The target was a nuclear transport factor 2 family protein from Pseudomonadota.

Target sequence: MTREDYENYLRLFNAKDYDAVFNHFTDDCEVVFAGYCFQGKDTIRKFYDFFHAHTKETITLQRFVAGDDTVALEAIVRLEGLKTITPEMMAAMGMPRLAAMPEGGLFEMQQFIHYHLENGKFKRAMCAIFEPGTEVISSLP

Starting minibinder sequence: GLSAKVLRGALKRKGTQERFTALLKGKSAAEQEKIRRAFSELWVIAQRAAAEGGLSDEEIEKRLAKVKRKYPDVYEEVVALFE

A model of the two together, with the target as the first chain:
Amino acid sequence: MTREDYENYLRLFNAKDYDAVFNHFTDDCEVVFAGYCFQGKDTIRKFYDFFHAHTKETITLQRFVAGDDTVALEAIVRLEGLKTITPEMMAAMGMPRLAAMPEGGLFEMQQFIHYHLENGKFKRAMCAIFEPGTEVISSLP
Amino acid sequence: GLSAKVLRGALKRKGTQERFTALLKGKSAAEQEKIRRAFSELWVIAQRAAAEGGLSDEEIEKRLAKVKRKYPDVYEEVVALFE
Repeated sequence: MTREDYENYLRLFNAKDYDAVFNHFTDDCEVVFAGYCFQGKDTIRKFYDFFHAHTKETITLQRFVAGDDTVALEAIVRLEGLKTITPEMMAAMGMPRLAAMPEGGLFEMQQFIHYHLENGKFKRAMCAIFEPGTEVISSLP
Repeated sequence: GLSAKVLRGALKRKGTQERFTALLKGKSAAEQEKIRRAFSELWVIAQRAAAEGGLSDEEIEKRLAKVKRKYPDVYEEVVALFE
């Protein structure tokens, strides 16, 4: 998989073209995000339908490295609240630990995203949030 | 400023969303983004503070102080929305 191949995939994801998005995944795929593991296209699609109905998610690629069966990247993930997600709604979806997003809210975060590939398709996607705004330490006593 | 007790009840009270929308009116795009970011961080703190087994008063105060350092010029306006 090249950087250009992945950027084409991101255009589909950012456009919420889920039929095209899931053509890039194996049938037994997993997405690991925020302490949850979503197994299978139907489960992942159901989460995206709920989450993206309330939140605009945009992924912008920063760094990209690919091996034979692995893609590793750094990205900026921007989340914009379209409709409020309440804690009650998250609990009803079975994910009470996910942070809710208010309408008009805005988060922007750096993520490290790893993909395992099988026959050129994503078998597993793992997303880790990185907080780059830590205080700078340029010397120690 | 915003007390830990007031914050724990903030999301149960009505009007925060309407006041937030009103605060954004007339602001530049850059100011709106800053206000939206500060609001979102305070909203998550309020959510976690209200949760069972949530945050101690000290943890809440530490997180609020971090938001204030990050968004010093809009912090007081945004925190008022949670009161």

All structures and outcomes were computed predictions, with no laboratory measurement behind them.

## Step 1: E41H/W43Y

The E41H/W43Y variant was predicted to perform better against the target than the starting design, and became the running best. In binder helix 3, H41 packed against target F107, which the glutamate had only grazed. Y43 kept the tryptophan's contact with target P102 and exchanged T84 for A100. Binder R48 also gained a hydrogen bond to the target's R97 backbone. Histidine may suit an aromatic neighbour better than a carboxylate does, but neither mutation was tested alone.

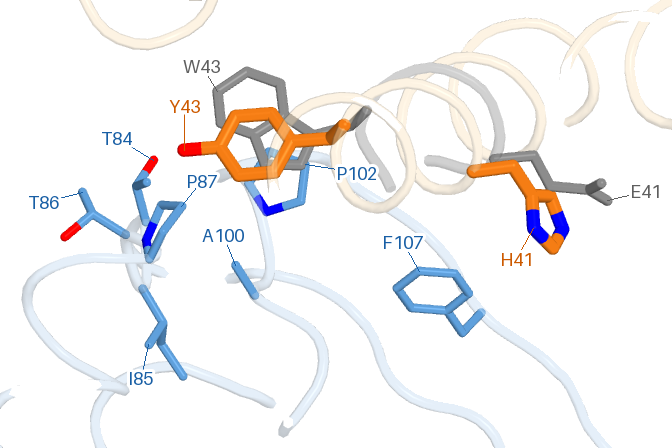
W43Y and E41H near target T84, A100, P102 and F107, with old side chains in gray, new ones in orange and target residues in blue. In every panel, a dashed line is a polar contact in that particular model; the text counts only contacts that most of the models share.

## Step 2: V44D

V44D was predicted to strongly disfavor complex formation. The helix 3 valine had rested against target A99 and F107, whereas aspartate hardly reached either, and binder R48 lost its hydrogen bond. This nonpolar patch probably offered a charged group little compensation for shedding water.

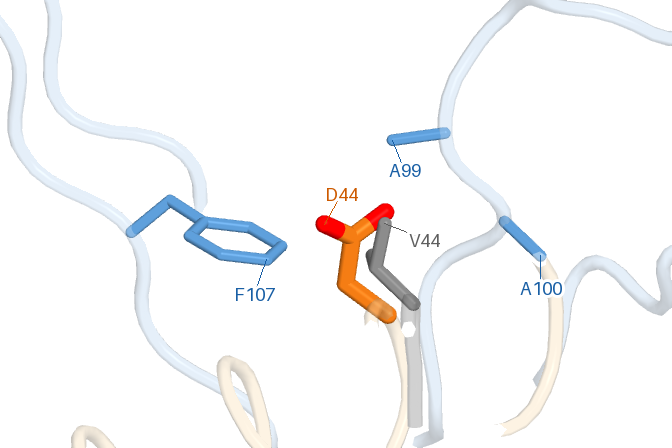
V44D beside target A99, A100 and F107.

## Step 3: S40I/R48S

With S40I/R48S, the predicted affinity fell sharply. These helix 3 mutations removed hydrogen bonds to the target backbone at L106 and R97, respectively. I40 packed against target M101, P102 and F107, while S48 had no stable partner. Contacts from binder L11 to target P87 and binder Y43 to target A100 also disappeared. Crowding by the branched isoleucine, loss of the arginine, or both could have been responsible.

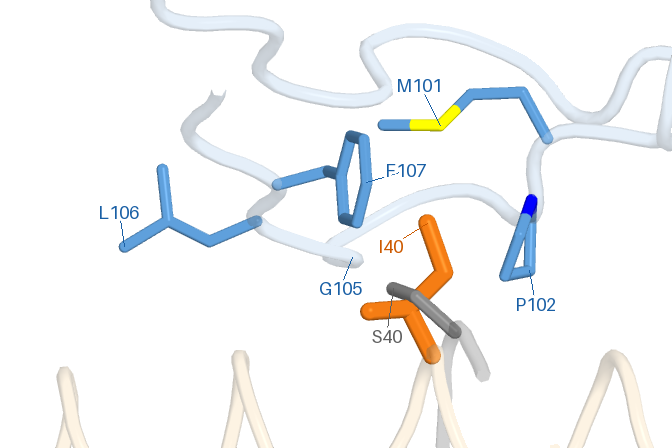
S40I among target M101, P102, L106 and F107.

## Step 4: R36N/Y43V

R36N/Y43V was a heavy loser for predicted binding. In helix 3, R36 had formed a salt bridge with target E80, hydrogen-bonded to the G104 backbone and leaned on L106, while Y43 had covered target A100 and P102. The variant could not be placed reliably on the target, so its contacts were unknown. The shorter side chains may have left both sites unsupported.

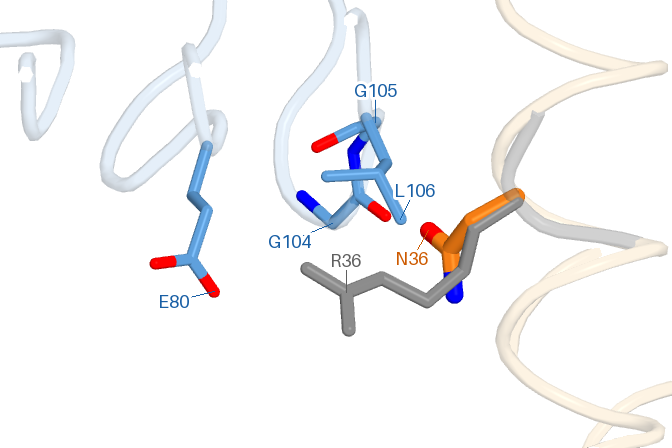
R36N near target E80, G104 and L106, with the variant laid onto the earlier design's pose.

## Step 5: R36M/Q47M

Variant R36M/Q47M was computed to be strongly affinity-lowering. Both helix 3 methionines made packing contacts, M36 with target G104 and L106, and M47 with target P87, A99 and A100. However, the salt bridge to target E80 vanished, as did hydrogen bonds to the backbone of G104, L98, A100 and, through binder R48, R97. A new bond from binder Y43 to the target's I85 backbone apparently could not offset these polar losses.

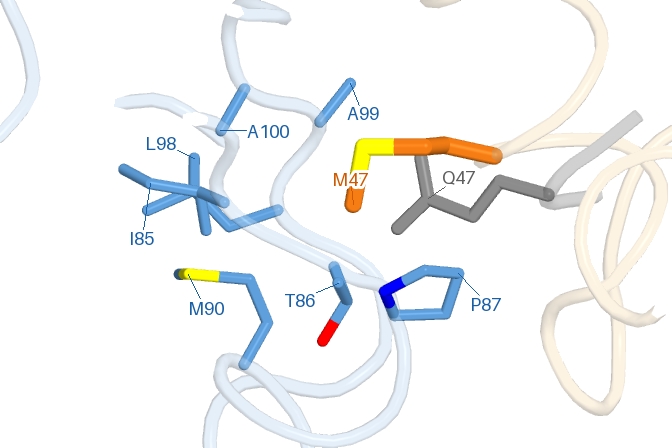
Q47M beside target P87, L98, A99 and A100.

## Step 6: F20G/R36K

The F20G/R36K variant was modelled as performing far worse than the running best. Glycine removed the helix 2 ring that had lain against target G104. In helix 3, lysine preserved the charge but lost arginine's salt bridge and hydrogen bond, only skimming target G104 and L106. Binder L11 and R48 lost contacts too. Charge alone may be insufficient at position 36, although glycine could also have loosened helix 2.

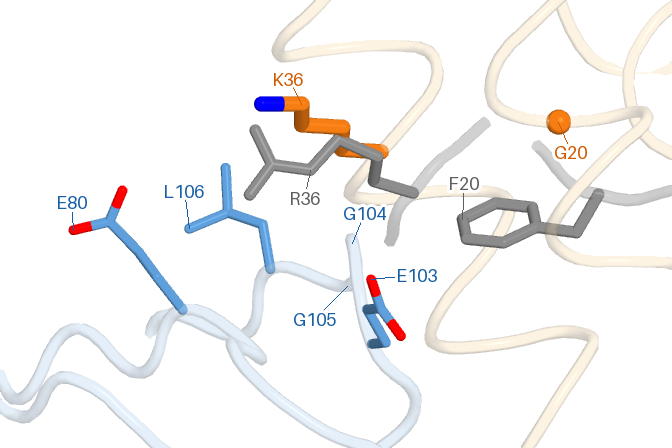
R36K and F20G near target E80, G104 and L106.

## Step 7: S40A

S40A was predicted to favor complex formation and was carried forward. The helix 3 serine had hydrogen-bonded to the target's L106 backbone and touched F107. Alanine nestled against target G105, L106 and F107, while binder R36 traded its packing on L106 for a backbone-to-backbone hydrogen bond with it. The smaller side chain plausibly let the two main chains settle together, outweighing the loss of the hydroxyl.

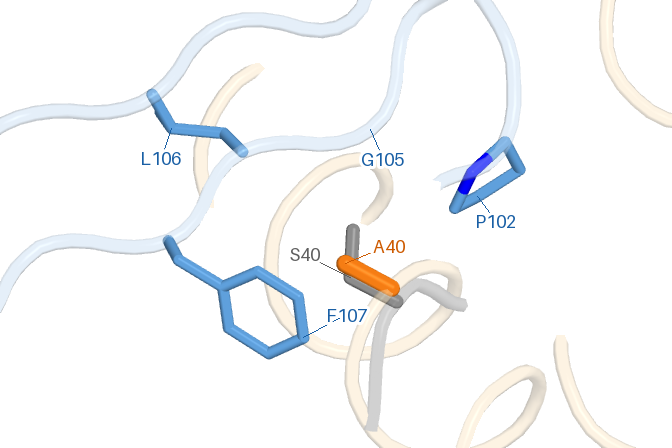
S40A beside target G105, L106 and F107.

## Step 8: Y43L

With Y43L, the computed affinity dropped steeply. At this helix 3 site, leucine retained target P102 but no longer reached A100. Binder L11 lost target P87, and both the R36 backbone bond and the A40 packing to target L106 disappeared. This single mutation suggested that a broad aromatic ring helped seat the surrounding interface in a way leucine could not.

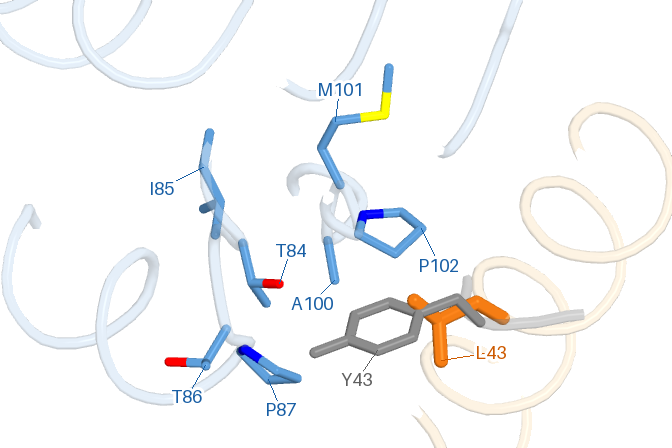
Y43L near target P87, A100 and P102.

## Step 9: T16L/E33D

T16L/E33D was a winner for predicted binding and became the running best. Position 16, in helix 2, had no persistent target contact before or after. In helix 3, E33 had packed against target L106, whereas the shorter D33 only brushed R78 and L106. The contacts did not explain the gain, and neither mutation could be credited separately.

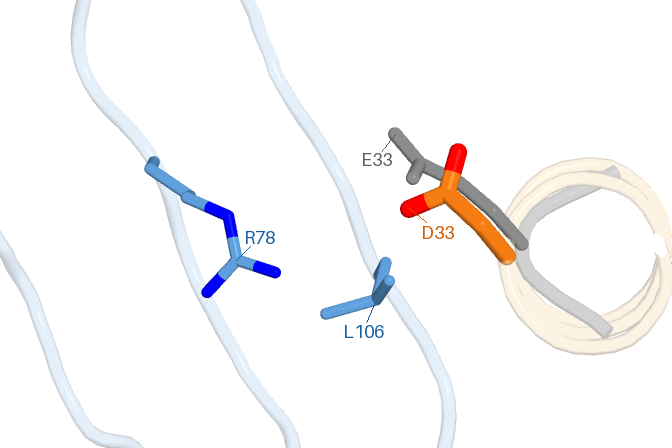
E33D beside target R78 and L106.

## Step 10: L11E/K66M

Variant L11E/K66M was predicted to be markedly affinity-lowering. Helix 1 lost the packing of L11 against target P87, and helix 4 lost the salt bridge from K66 to target E131. Neither replacement engaged the target steadily, probably because glutamate suits a nonpolar proline ring poorly and methionine cannot pair with a charge.

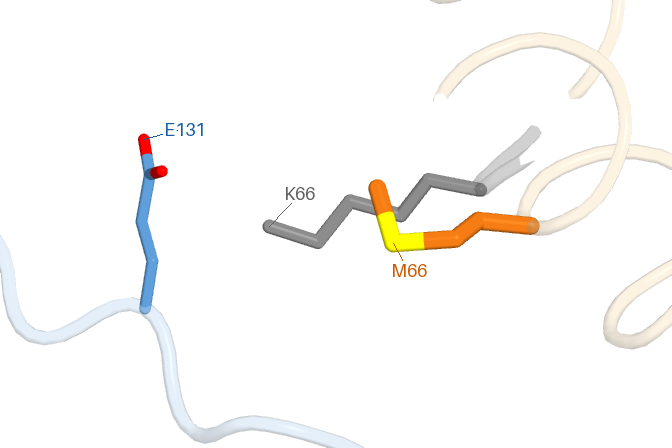
K66M near target E131.

## Step 11: D33N/R37L

The D33N/R37L variant performed worse than the running best in the prediction. In helix 3, N33 stayed at the fringe of target R78 and L106. L37 packed against target L106, F107 and E108 but gave up arginine's salt bridge to E108. That pairing may have been worth more than relief from the like charge of target R78, though neutralizing position 33 could also have mattered.

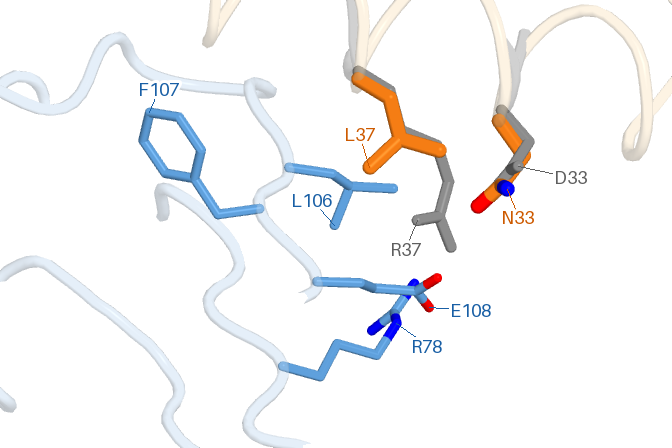
R37L and D33N near target R78, L106, F107 and E108.

## Step 12: H41I/K66H

H41I/K66H was expected to leave complex formation about unchanged, and was not adopted. In helix 3, isoleucine lay against target F107 as histidine had. In helix 4, H66 lost the salt bridge to target E131 and made only glancing contact with T134. Unless the two effects cancelled, that bridge was dispensable, which would point to L11E as the main problem in step 10.

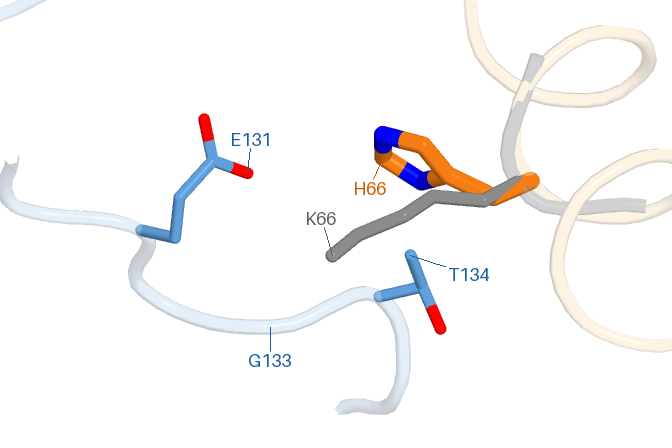
K66H beside target E131, G133 and T134.

## Step 13: R36L/R48E

With R36L/R48E, the modelled affinity fell by a wide margin. By this stage, binder R36 packed against target G104 and shared a backbone bond with L106, while R48, further along helix 3, bonded to the target's R97 backbone. No dependable arrangement of the complex emerged for the variant. Glutamate cannot donate arginine's hydrogen bonds and leucine has less reach, so either mutation could have contributed.

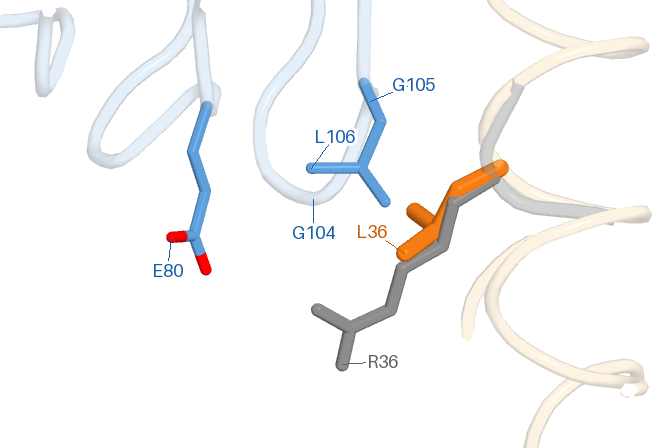
R36L near target E80, G104 and L106, with the variant superimposed on the earlier design's pose.

## Step 14: D33K/F39L

D33K/F39L came out a loser for predicted binding. In helix 3, K33 gained packing against target L106, and L39 kept phenylalanine's contact with target P102. Binder Q17 and Y43 added contacts, while R37 stopped packing against target E108. A lysine near target R78 or a smaller cover for P102 might have been unfavorable, but the contacts gave no clear explanation.

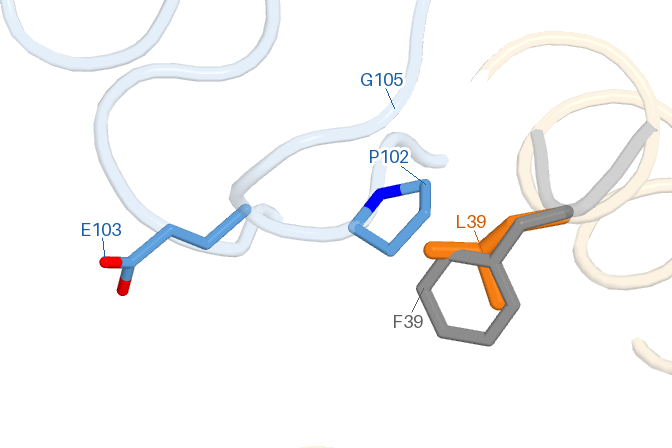
F39L beside target P102, E103 and G105.

## Step 15: V44L/Q47P

Variant V44L/Q47P was modelled as severely affinity-lowering. L44 preserved valine's contacts with target A99 and F107. Binder P47 kept only target P87, losing glutamine's packing on A99 and A100 and its hydrogen bonds to the L98 and A100 backbone. Binder R48 also lost its bond. Proline, which could additionally distort helix 3, seemed the likelier cause, but was not tested alone.

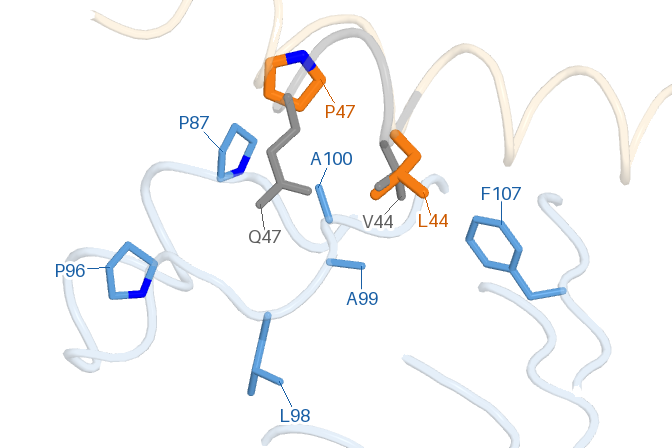
Q47P and V44L among target P87, L98, A99, A100 and F107.

## Step 16: Q17L/R69D

The Q17L/R69D variant was predicted to perform far worse than the running best. In helix 2, position 17 exchanged a hydrogen bond to the target's E103 backbone for packing against T84. In helix 4, position 69 lost a marginal contact with target T134. Binder L11, R37 and R48 each lost a contact as well. The missing hydrogen bond or the charge reversal may have shifted the binder's seating.

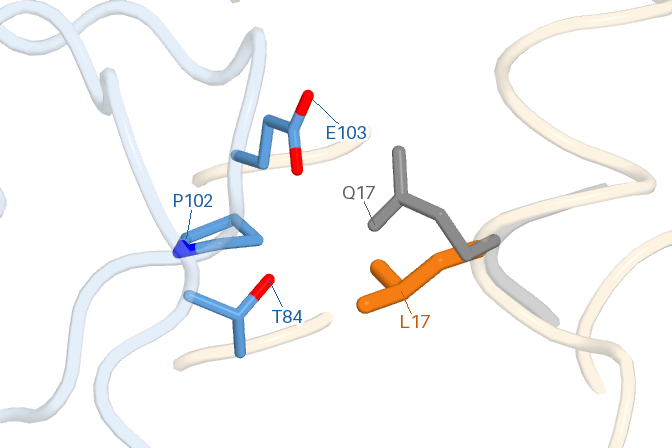
Q17L near target T84, P102 and E103.

## Step 17: Y43L/R48W

Y43L/R48W was computed to greatly disfavor complex formation. In helix 3, L43 again lost target A100, and binder A40 again lost target L106. W48 kept a hydrogen bond to the target's R97 backbone and added packing against A99, while binder Q17 gained a bond to target T84. Because Y43L alone had been very costly, the result said little about tryptophan at position 48.

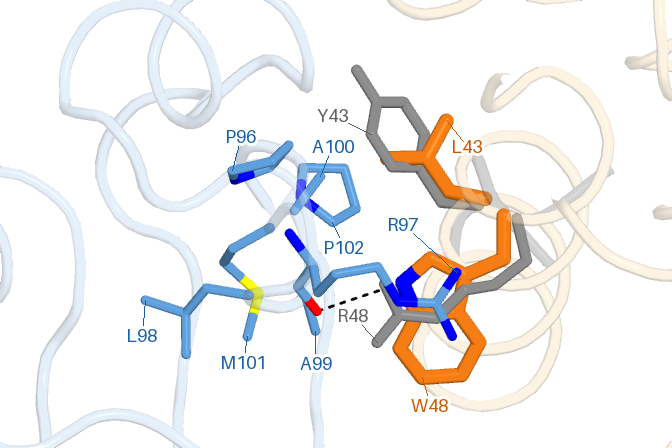
Y43L and R48W near target R97, A99, A100 and P102.

## The best design

The best design came from step 9 and carried T16L/E33D/S40A/E41H/W43Y. It was predicted to bind far better than the starting design, and its interface was modelled with confidence.

Final sequence: GLSAKVLRGALKRKGLQERFTALLKGKSAAEQDKIRRAFAHLYVIAQRAAAEGGLSDEEIEKRLAKVKRKYPDVYEEVVALFE

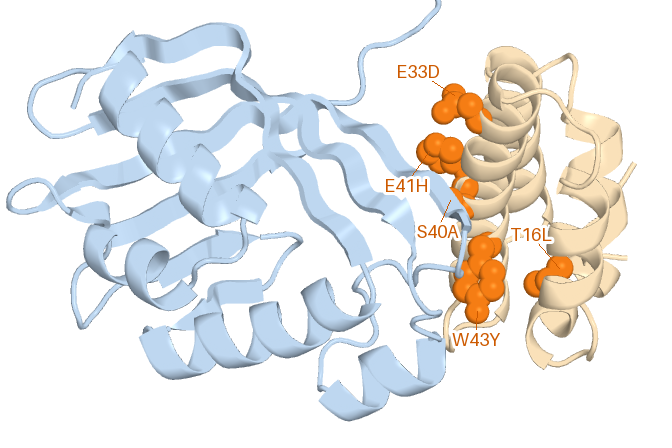
The whole final complex, with the target in pale blue, the binder in pale orange and the side chains that differ from the start as orange spheres.

## What the target wants from a binder

The predictions favored a binder that laid helix 3 along target R97 to E108, combining close packing with hydrogen bonds to the target backbone. Single mutations gave the firmest guidance: alanine over serine at binder position 40, aromatic tyrosine over leucine at 43, and nonpolar valine over aspartate at 44. At position 41, either histidine or isoleucine could pack against target F107.

Paired mutations supported, less directly, keeping binder Q17, Q47 and R48 for hydrogen bonds to the target backbone, and R37 for its salt bridge to target E108. They also favored hydrophobic L11, F20 and F39 against target P87, G104 and P102, respectively. Every variant that replaced binder R36 was predicted to bind far worse, although each carried a second mutation. The salt bridge from binder K66 appeared less important.

The predictions argued against charges facing nonpolar patches, bulk at position 40, glycine or proline within the contacting helices, and trading hydrogen bonds at positions 17 and 47 for hydrophobic contact alone.